# A minibinder against an actinomycete sigma factor protein

The target is an RNA polymerase sigma factor 70 region 4 type 2 domain-containing protein from Actinomycetes. Its site is mostly helical, mixing hydrophobic side chains with arginines and acidic residues.

Target sequence: MTDSVEDFYLSTAERTFAAARRVSGNLHVARDATHDAYVVMLDRWAERMNCSLADNQRYVIGIAVKKVADWYRAHGRFVALPEDDDPPAVDHSYDDVLDQLSLCKEVRRFLEDRPVVSRTVGILYFLEDFPQAEIAEIIGIDASTVRTHVYRLRKQLRPMVERISKLDERR

Starting 68-residue binder: SSAQEIVMKRVNEKPTPATVKIVSILVAIFIDDDDDDDDYDEDEIQYVASLAKKFIKEAKKELAALAQ

Co-folded model of the target and the binder:
């Protein structure tokens, strides 16, 4: 049971930051969006404290990704420097077991290589388990557009996953 | 079908955060289909979907209990 917003932050911030980082491709944007999301959670803690940890984890990811989407709109054109000013600490220490599975790693890499809207839809739908209607609300696009992105991504992912699954057949 | 074999193989694995993630991804790719663009048997897909969702629900419940 997560009784304080501090315990909630400690339990959830790593995953929230990872999602924001994957969507934005920008360490600064992800850090700011993540911090802003937890400021919102602090404000709303009385309302949220009785929700499950899983529901609140998803809720705060949604807030962070919405702030990433707002950043893209405000900047119209992505002119952020390449992420080479400091190699992003690829923080795999928390997810190393999950990321070492070939399927999860390949799906994640494929989605991260998509253009920003497809990447955002794909990460929320396939990796963070958001329903399509909620994705549309979070990033402010039509539900039909979300459906089109999910359909196209699914068509690309199916043969990739089938190929990976064949390579894993060793018993 | 090949999709159903892939899913069924995974739902027999030990429930861990990794297997929950894999099964969730597979459901999204193969089972949560909004249009019929394959010749999947709808009854068999529903059965596999129910097993996968039950696996996810039970595994998440067990993992959440460990967090308390």
């Amino acid at each position: 049971m997560t009784d304080s917003v501090e315990d909630f932050y400690l339990s959830t911030a790593e995953r929230t930051f990872a999602a924001a980082r994957r969507v934005s491709g920008n360490l600064h944007v992800a850090r700011d969006a993540t911090h802003d999301a937890y400021v919102v959670m602090l404000d709303r803690w009385a309302e949220r404290m009785n929700c499950s940890l899983a529901d609140n984890q998803r809720y705060v990811i949604g807030i962070a990704v919405k702030k990433v989407a707002d950043w893209y709109r405000a900047h119209g054109r992505f002119v952020a420097l390449p992420e080479d000013d400091d190699p992003p600490a690829v923080d795999h220490s928390y997810d190393d077991v999950l990321d070492q599975l070939s399927l999860c790693k390949e799906v994640r890499r494929f989605l991260e290589d998509r253009p920003v809207v497809s990447r955002t839809v794909g990460i929320l739908y396939f990796l963070e388990d958001f329903p399509q209607a909620e994705i549309a609300e979070i990033i402010g696009i039509d539900a039909s557009t979300v459906r089109t992105h999910v359909y196209r991504l699914r068509k690309q992912l199916r043969p990739m996953v089938e190929r990976i699954s064949k390579l894993d057949e060793r018993r | 079908s090949s999709a159903q074999e892939i899913v069924m193989k995974r739902v027999n694995e030990k429930p861990t955060p990794a297997t929950v993630k894999i099964v969730s991804i597979l459901v999204a790719i193969f089972i949560d289909d909004d249009d019929d663009d394959d010749d999947y048997d709808e009854d068999e897909i529903q059965y596999v979907a129910s097993l996968a969702k039950k696996f996810i629900k039970e595994a998440k419940k067990e993992l959440a209990a460990l967090a308390q």

All structures and binding outcomes here come from computed models of the complex, not from measurement.

Initially, the binder's second helix lays Ile25, Leu26, Ala28, Ile29 and Phe30 across a target surface that includes Leu103, Phe126, Leu127 and Val161. Binder Ile6 meets target Glu162 and Ser165, and an acidic loop pairs with target Lys155 and Arg158. Throughout, residues numbered above 68 are the target's, and the rest are the binder's unless stated otherwise.

## The second helix and the following loop

The first variant changes lysine 21 to glutamine, isoleucine 29 to valine and aspartate 32 to proline, and the predicted binding verdict is favorable. Gln21 keeps the hydrogen bond to the Leu127 backbone while removing a positive charge near target Arg15. Val29 adds contact with Val161. Pro32 gives up a backbone hydrogen bond to Arg154, but neighboring Asp33 gains hydrogen bonds to Tyr125 and Gln132. Less repulsion and a stiffer loop may both help. All three changes carry forward as the running best.

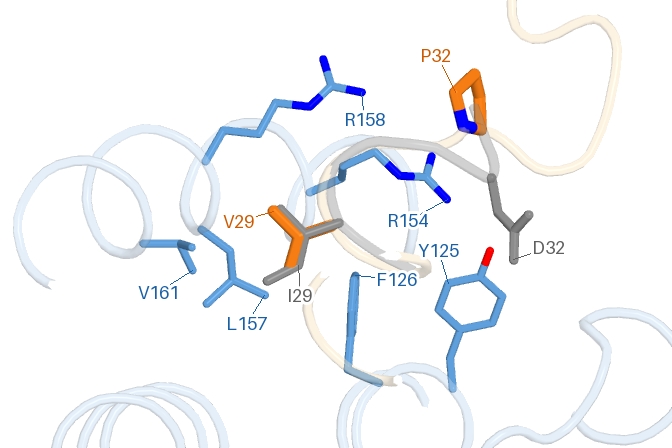
Isoleucine 29 to valine and aspartate 32 to proline, with old side chains gray, new ones orange, and target residues including Phe126, Arg154 and Val161 blue. Dashes in these pictures mark polar contacts in a single prediction; some don't hold up in repeat predictions, and the text doesn't count them.

Changing alanine 28 to arginine and phenylalanine 30 to leucine gives a predicted loss. Arg28 adds a salt bridge to Asp129 and hydrogen bonds to the target backbone, but Leu30 lacks the ring's packing against Arg158, and Val29 loses its backbone bond there. The polar gains apparently do not repay that disruption.

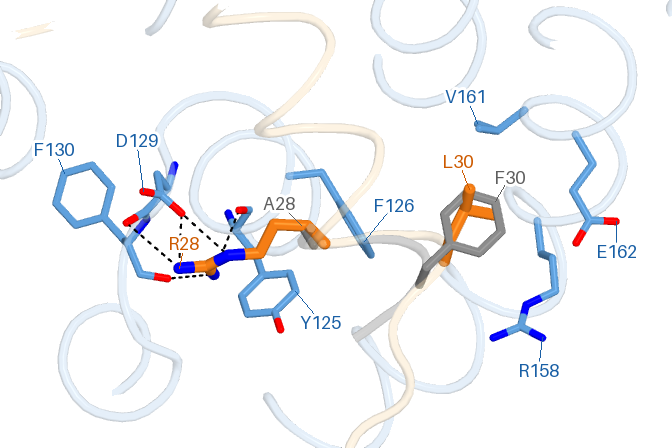
Alanine 28 to arginine and phenylalanine 30 to leucine, with target Tyr125, Asp129 and Arg158.

With phenylalanine 30 to isoleucine and aspartate 33 to methionine, the binder is expected to rank below the running best. Ile30 only grazes Val161, where the ring spans Arg158, Val161 and Glu162. Met33 rests against Arg154 but cannot reproduce the aspartate's hydrogen bonds, and the binder shifts.

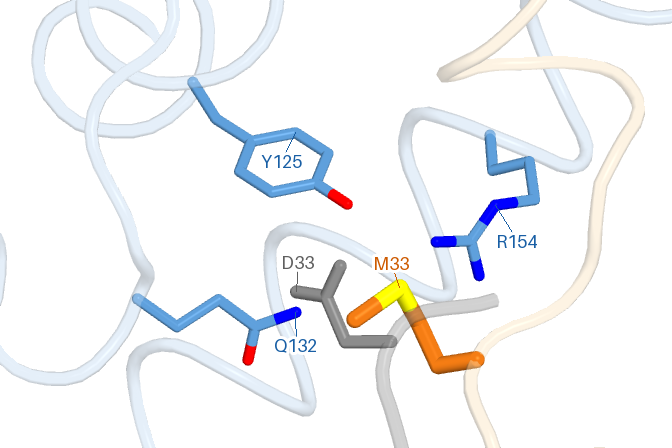
Aspartate 33 to methionine, with target Tyr125, Gln132 and Arg154.

Against the running best, glutamine 21 to valine with tyrosine 40 to histidine loses heavily on predicted binding. Val21 still touches Cys104 but has no amide to bond with the Leu127 backbone. His40 abandons the tyrosine's contact with Arg158, and Arg10 loses a salt bridge to Asp168.

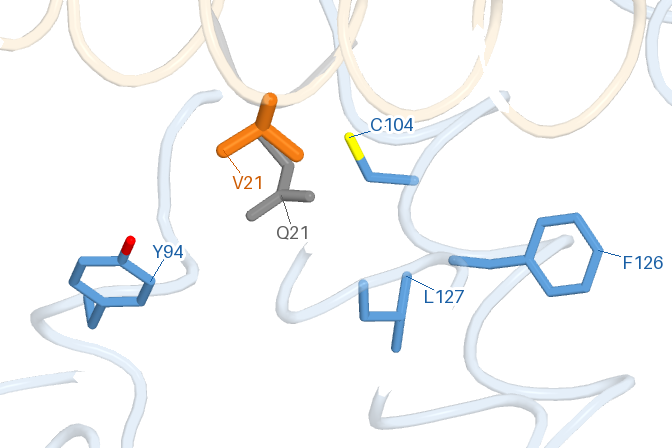
Glutamine 21 to valine, with target Cys104 and Leu127.

For glutamine 21 to asparagine, alanine 28 to threonine and tyrosine 40 to histidine, the computed verdict is strongly unfavorable. Asparagine keeps an amide but seems too short to reach the Leu127 backbone. Thr28 preserves alanine's contacts, while His40 again leaves Arg158. Because this variant shares His40 with the previous one, position 21 cannot take sole blame.

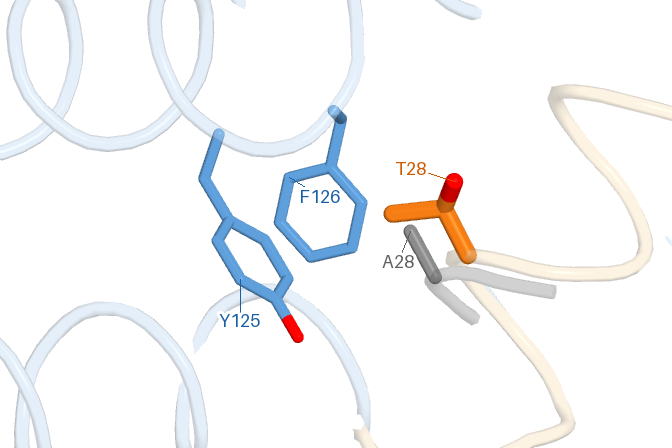
Alanine 28 to threonine, with target Tyr125 and Phe126.

## The first helix, the central contacts and the loop

Serine 2 to tryptophan, aspartate 38 to isoleucine and tyrosine 40 to glutamine together give a modelled loss. Trp2 covers Glu162 and Ser165, but Ile6 loses those same partners, so the large ring appears merely to displace it. The loop also surrenders Asp38's salt bridge to Lys155 and Tyr40's contact with Arg158.

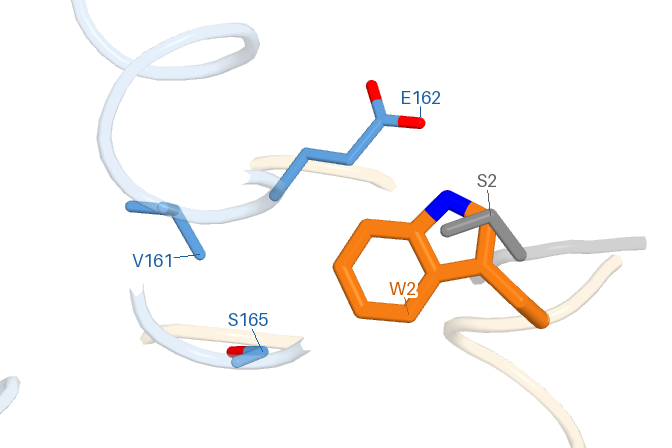
Serine 2 to tryptophan, with target Val161, Glu162 and Ser165.

With alanine 28 to aspartate and valine 29 to leucine, predicted binding falls below the running best. Asp28 retains alanine's contacts but brings a negative charge close to Asp129, a plausible penalty. Leu29 stays among the same hydrophobic residues, trading packing against Arg158 for Arg154.

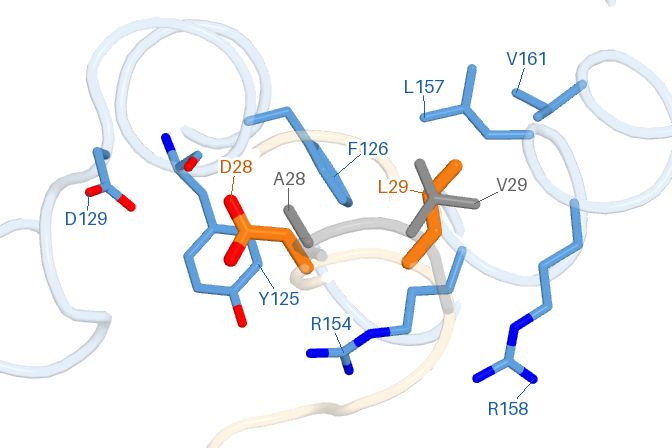
Alanine 28 to aspartate and valine 29 to leucine, with target Phe126, Asp129 and Leu157.

A variant combining serine 2 to asparagine, isoleucine 25 to tryptophan and tyrosine 40 to glutamate is predicted to lose by a wide margin. The binder cannot be placed reliably, so its new contacts are unknown. Ile25 normally nestles against Cys104, Val107 and Leu127, where tryptophan may be too large.

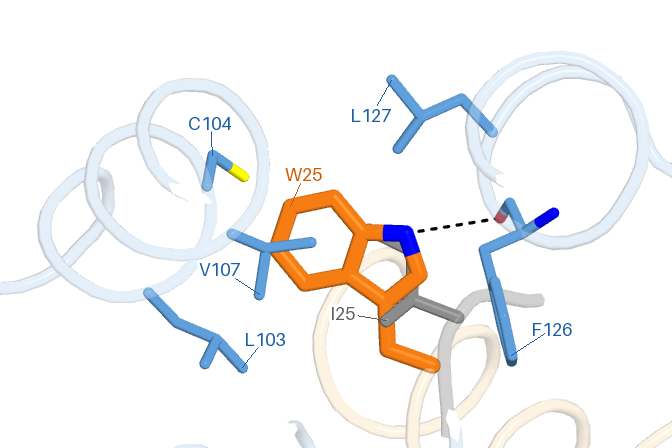
Isoleucine 25 to tryptophan, with target Cys104, Val107 and Leu127.

For glutamine 21 to phenylalanine and alanine 28 to leucine, the predicted verdict is strongly unfavorable. Phe21 touches Cys104 and Leu127 without glutamine's hydrogen bond, and Leu28 remains against Tyr125 and Phe126. The binder shifts, parting Ile25 from Cys104 and Arg10 from Asp168, which suggests the added bulk fits poorly.

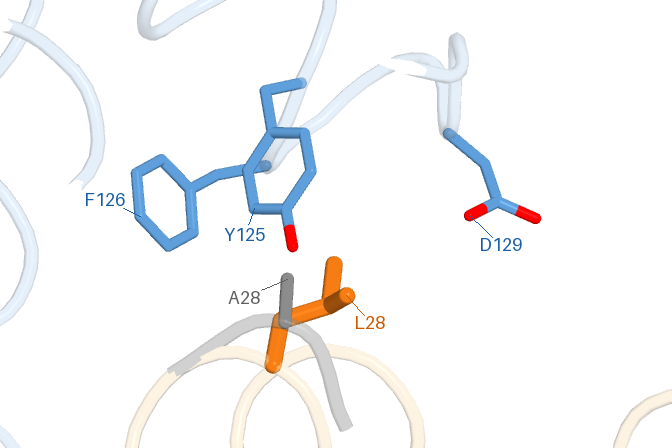
Alanine 28 to leucine, with target Tyr125, Phe126 and Asp129.

Changing isoleucine 6 to glutamate, glutamine 21 to histidine and alanine 28 to serine produces a large computed loss. Glu6 exchanges packing against Glu162 and Ser165 for a position near the similarly charged Asp168. His21 lacks the bond to the Leu127 backbone, and the more polar Ser28 loses Tyr125. Each could contribute.

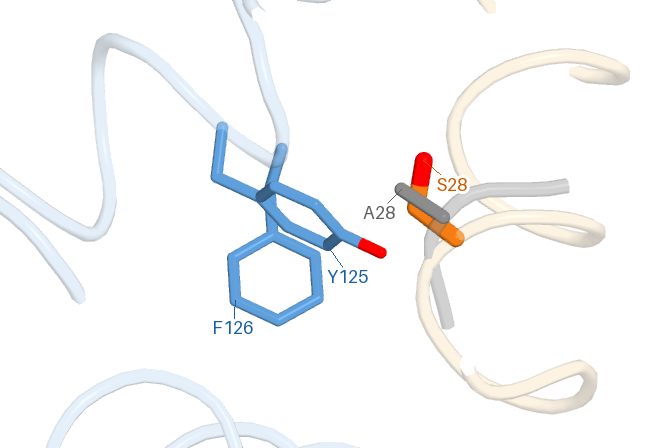
Alanine 28 to serine, with target Tyr125 and Phe126.

With isoleucine 6 to histidine and alanine 28 to aspartate, the binder is expected to rank below the running best. His6 leaves Glu162 but hydrogen bonds to Ser165, and the start of its helix gains backbone bonds to Glu162. Asp28 again sits near Asp129, and their repulsion may outweigh these additions.

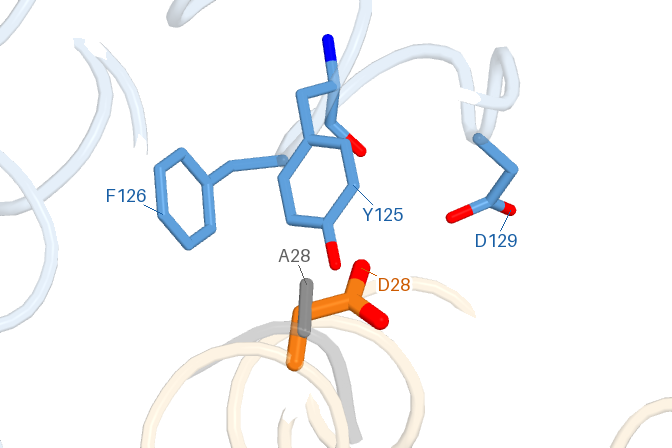
Alanine 28 to aspartate, with target Tyr125, Phe126 and Asp129.

Against the running best, aspartate 33 to asparagine with tyrosine 40 to lysine loses on modelled binding. Asn33 keeps the hydrogen bond to Tyr125 but not to Gln132. Lys40 finds no lasting partner, and its positive charge seems a poor substitute for an aromatic ring beside Arg158.

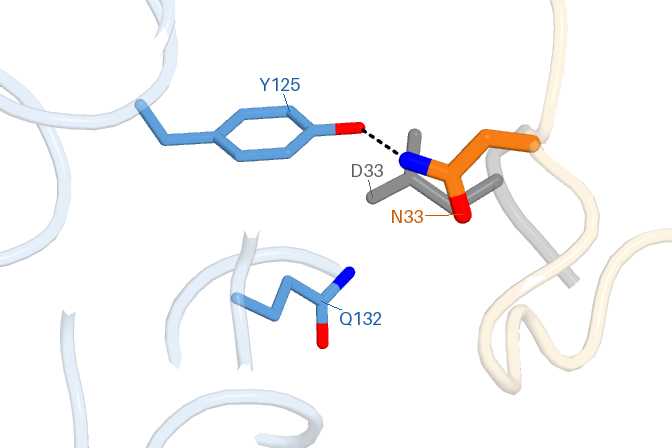
Aspartate 33 to asparagine, with target Tyr125 and Gln132.

## The Asp129 edge and the second and third helices

For threonine 19 to valine and serine 24 to isoleucine, the predicted verdict is strongly favorable. Ile24 lies against Asp129, which serine only brushes, while position 19 has no steady target contact before or after. The binder settles differently: Gln4 bonds to Asp129, Ile22 meets Leu103 and Pro32 meets Arg154, as Ile6 leaves Glu162 and Ser165 and Arg10 loses its salt bridge. The benefit may be indirect, arising from how the binder's helices sit together. Both changes carry forward into the new running best.

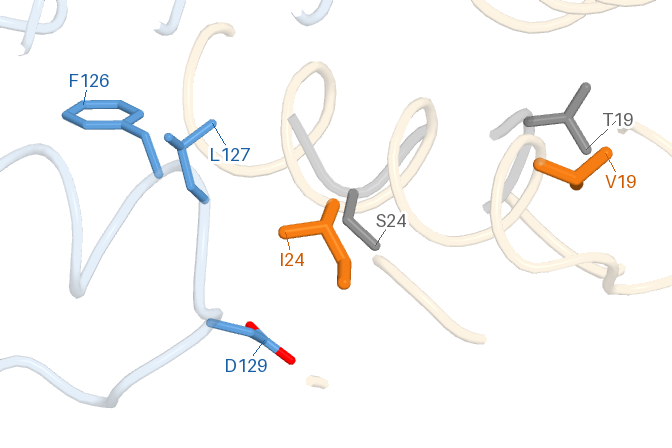
Serine 24 to isoleucine and threonine 19 to valine, with target Phe126, Leu127 and Asp129.

Returning isoleucine 24 to serine while changing glutamate 58 to leucine is computed to be neutral, and neither change is kept. Ser24 largely gives up Asp129, while Leu58 touches Asp168 without glutamate's like charge. Either these effects cancel, or Val19 supplies much of the preceding gain.

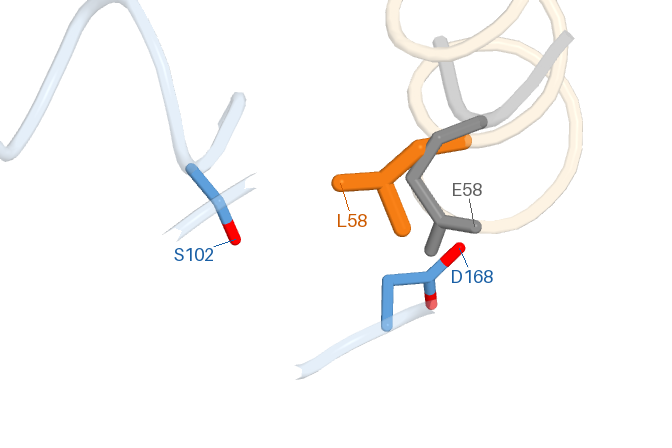
Glutamate 58 to leucine, with target Ser102 and Asp168.

With glutamine 21 to lysine, valine 29 to isoleucine and proline 32 to aspartate, the binder is predicted to rank alongside the running best, which stays unchanged. Lys21 lacks the Leu127 hydrogen bond and again approaches target Arg15. However, Asp32 forms a salt bridge with Arg154, and the binder's backbone gains bonds to Arg154 and Arg158. This reverses the first variant, whose advantage thus seems to depend on the surrounding design.

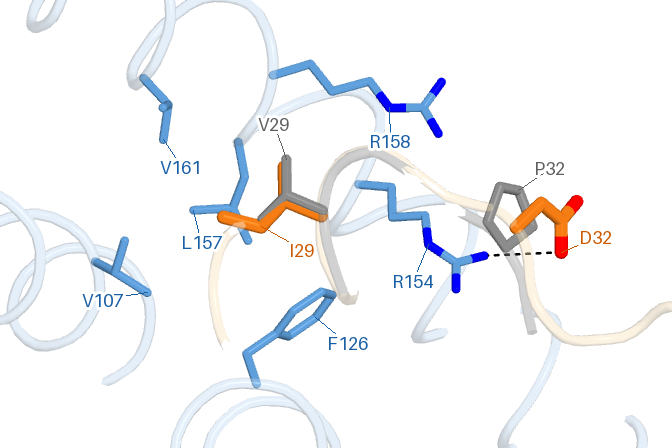
Valine 29 to isoleucine and proline 32 to aspartate, with target Phe126, Arg154 and Arg158.

Phenylalanine 55 to leucine with glutamate 58 to glutamine roughly ties on predicted binding and is not retained. Gln58 removes the like charge near Asp168 and bonds to the Ile164 backbone, while Lys61 pairs with Asp168. The smaller Leu55 loses Val161, and Ile25 and Leu26 lose some packing, perhaps offsetting the polar gains.

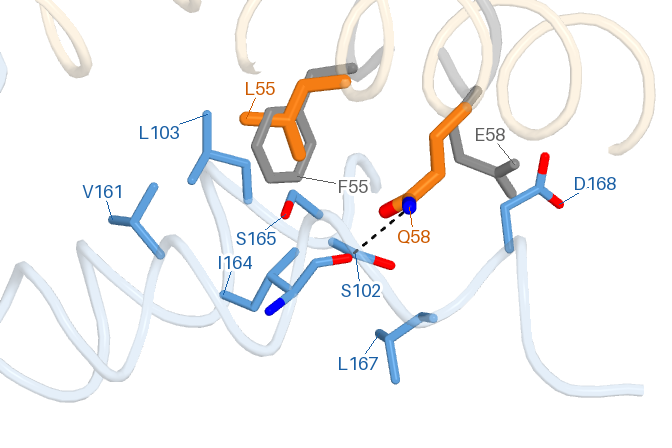
Phenylalanine 55 to leucine and glutamate 58 to glutamine, with target Val161, Ile164 and Asp168.

For isoleucine 25 to leucine and glutamate 58 to arginine, the modelled verdict is strongly unfavorable. Leu25 exchanges Cys104 and Leu127 for Val107 and Phe126, and Arg58 fails to engage Asp168 despite its complementary charge. The binder shifts, losing the contacts gained by Gln4, Ile22 and Pro32. Side-chain shape at position 25 may matter, although the arginine could also be responsible.

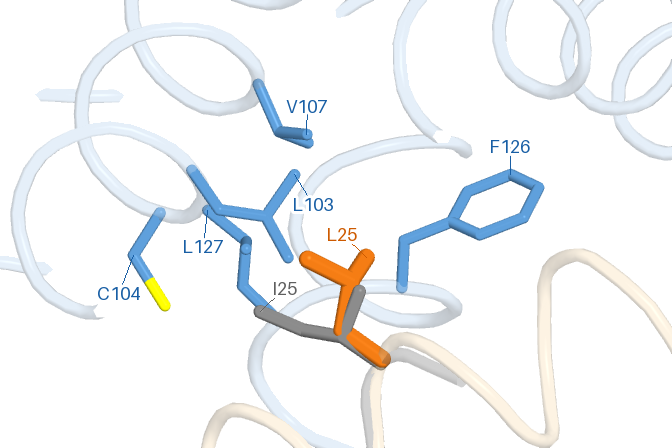
Isoleucine 25 to leucine, with target Cys104, Val107, Phe126 and Leu127.

Changing valine 29 to isoleucine and glutamate 58 to lysine gives a neutral prediction, leaving the running best in place. Ile29 keeps valine's partners and adds a backbone bond to Arg154. Lys58 rests against Ser165 instead of pairing with Asp168, which may explain why reversing the charge brings no evident benefit.

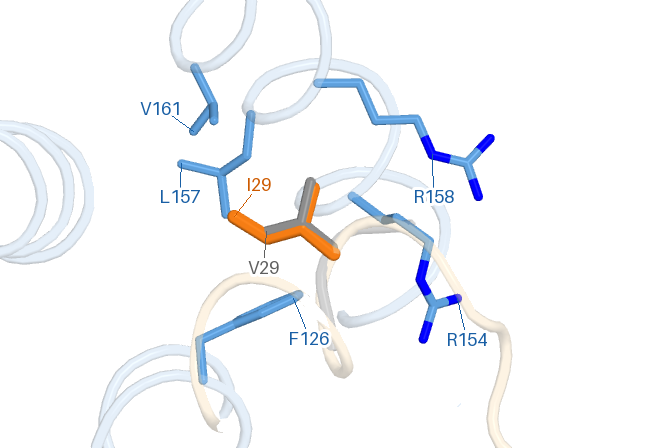
Valine 29 to isoleucine, with target Phe126, Arg154 and Leu157.

With glutamine 4 to valine and valine 29 to isoleucine, expected binding is about level with the running best, and neither change is kept. Val4 cannot make glutamine's hydrogen bond to Asp129, while Ile29 again adds the backbone bond to Arg154. The Gln4 bond appears dispensable or readily compensated.

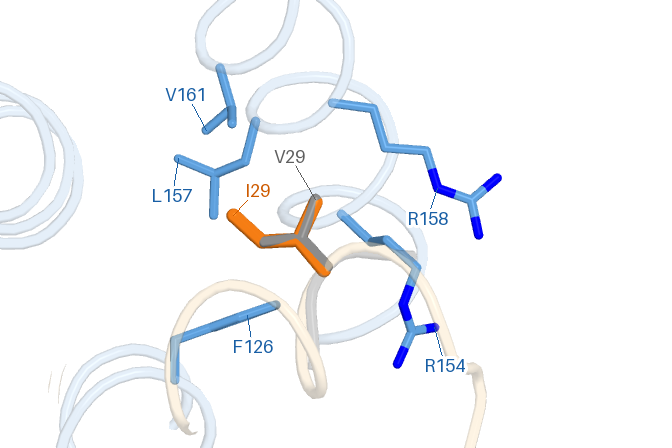
Valine 29 to isoleucine, with target Arg154, Leu157 and Arg158.

## The whole interface

The best design carries glutamine 21, valine 29 and proline 32, followed by valine 19 and isoleucine 24. It is predicted to bind far better than the start, with a confidently modelled interface.

Final sequence: SSAQEIVMKRVNEKPTPAVVQIVIILVAVFIPDDDDDDDYDEDEIQYVASLAKKFIKEAKKELAALAQ

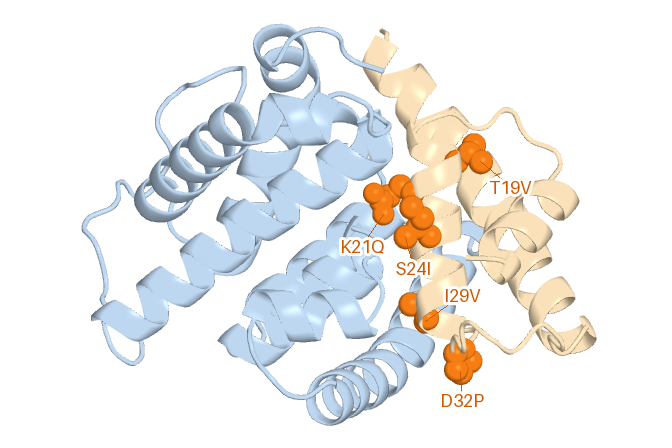
The final complex, with the target pale blue, the binder pale orange and side chains that differ from the start as orange spheres.

The predictions favor a hydrophobic face on the second helix with closely matched side-chain sizes. That means isoleucine at 25 against Leu103, Cys104 and Leu127, alanine at 28 against Tyr125 and Phe126, valine or isoleucine at 29 against Phe126 and Leu157, and phenylalanine at 30 across Arg158, Val161 and Glu162. Ile22, Leu26 and the third helix's Phe55 also gather around Leu103. Val19 and Ile24 are favored as a pair, though their separate contributions are unresolved.

Around this core, the predictions favor a long polar side chain at 21, with glutamine reaching the Leu127 backbone and lysine tolerated in one combination, and they favor keeping Asp33 and Tyr40 in the loop. Positions 4 and 58 appear more permissive.

The changes to avoid are anything larger or more polar than alanine at 28, tryptophan or leucine at 25, aliphatic replacements at 30, and short or aromatic residues at 21. Each was tested alongside other changes, so these cautions are inferences from the combined outcomes.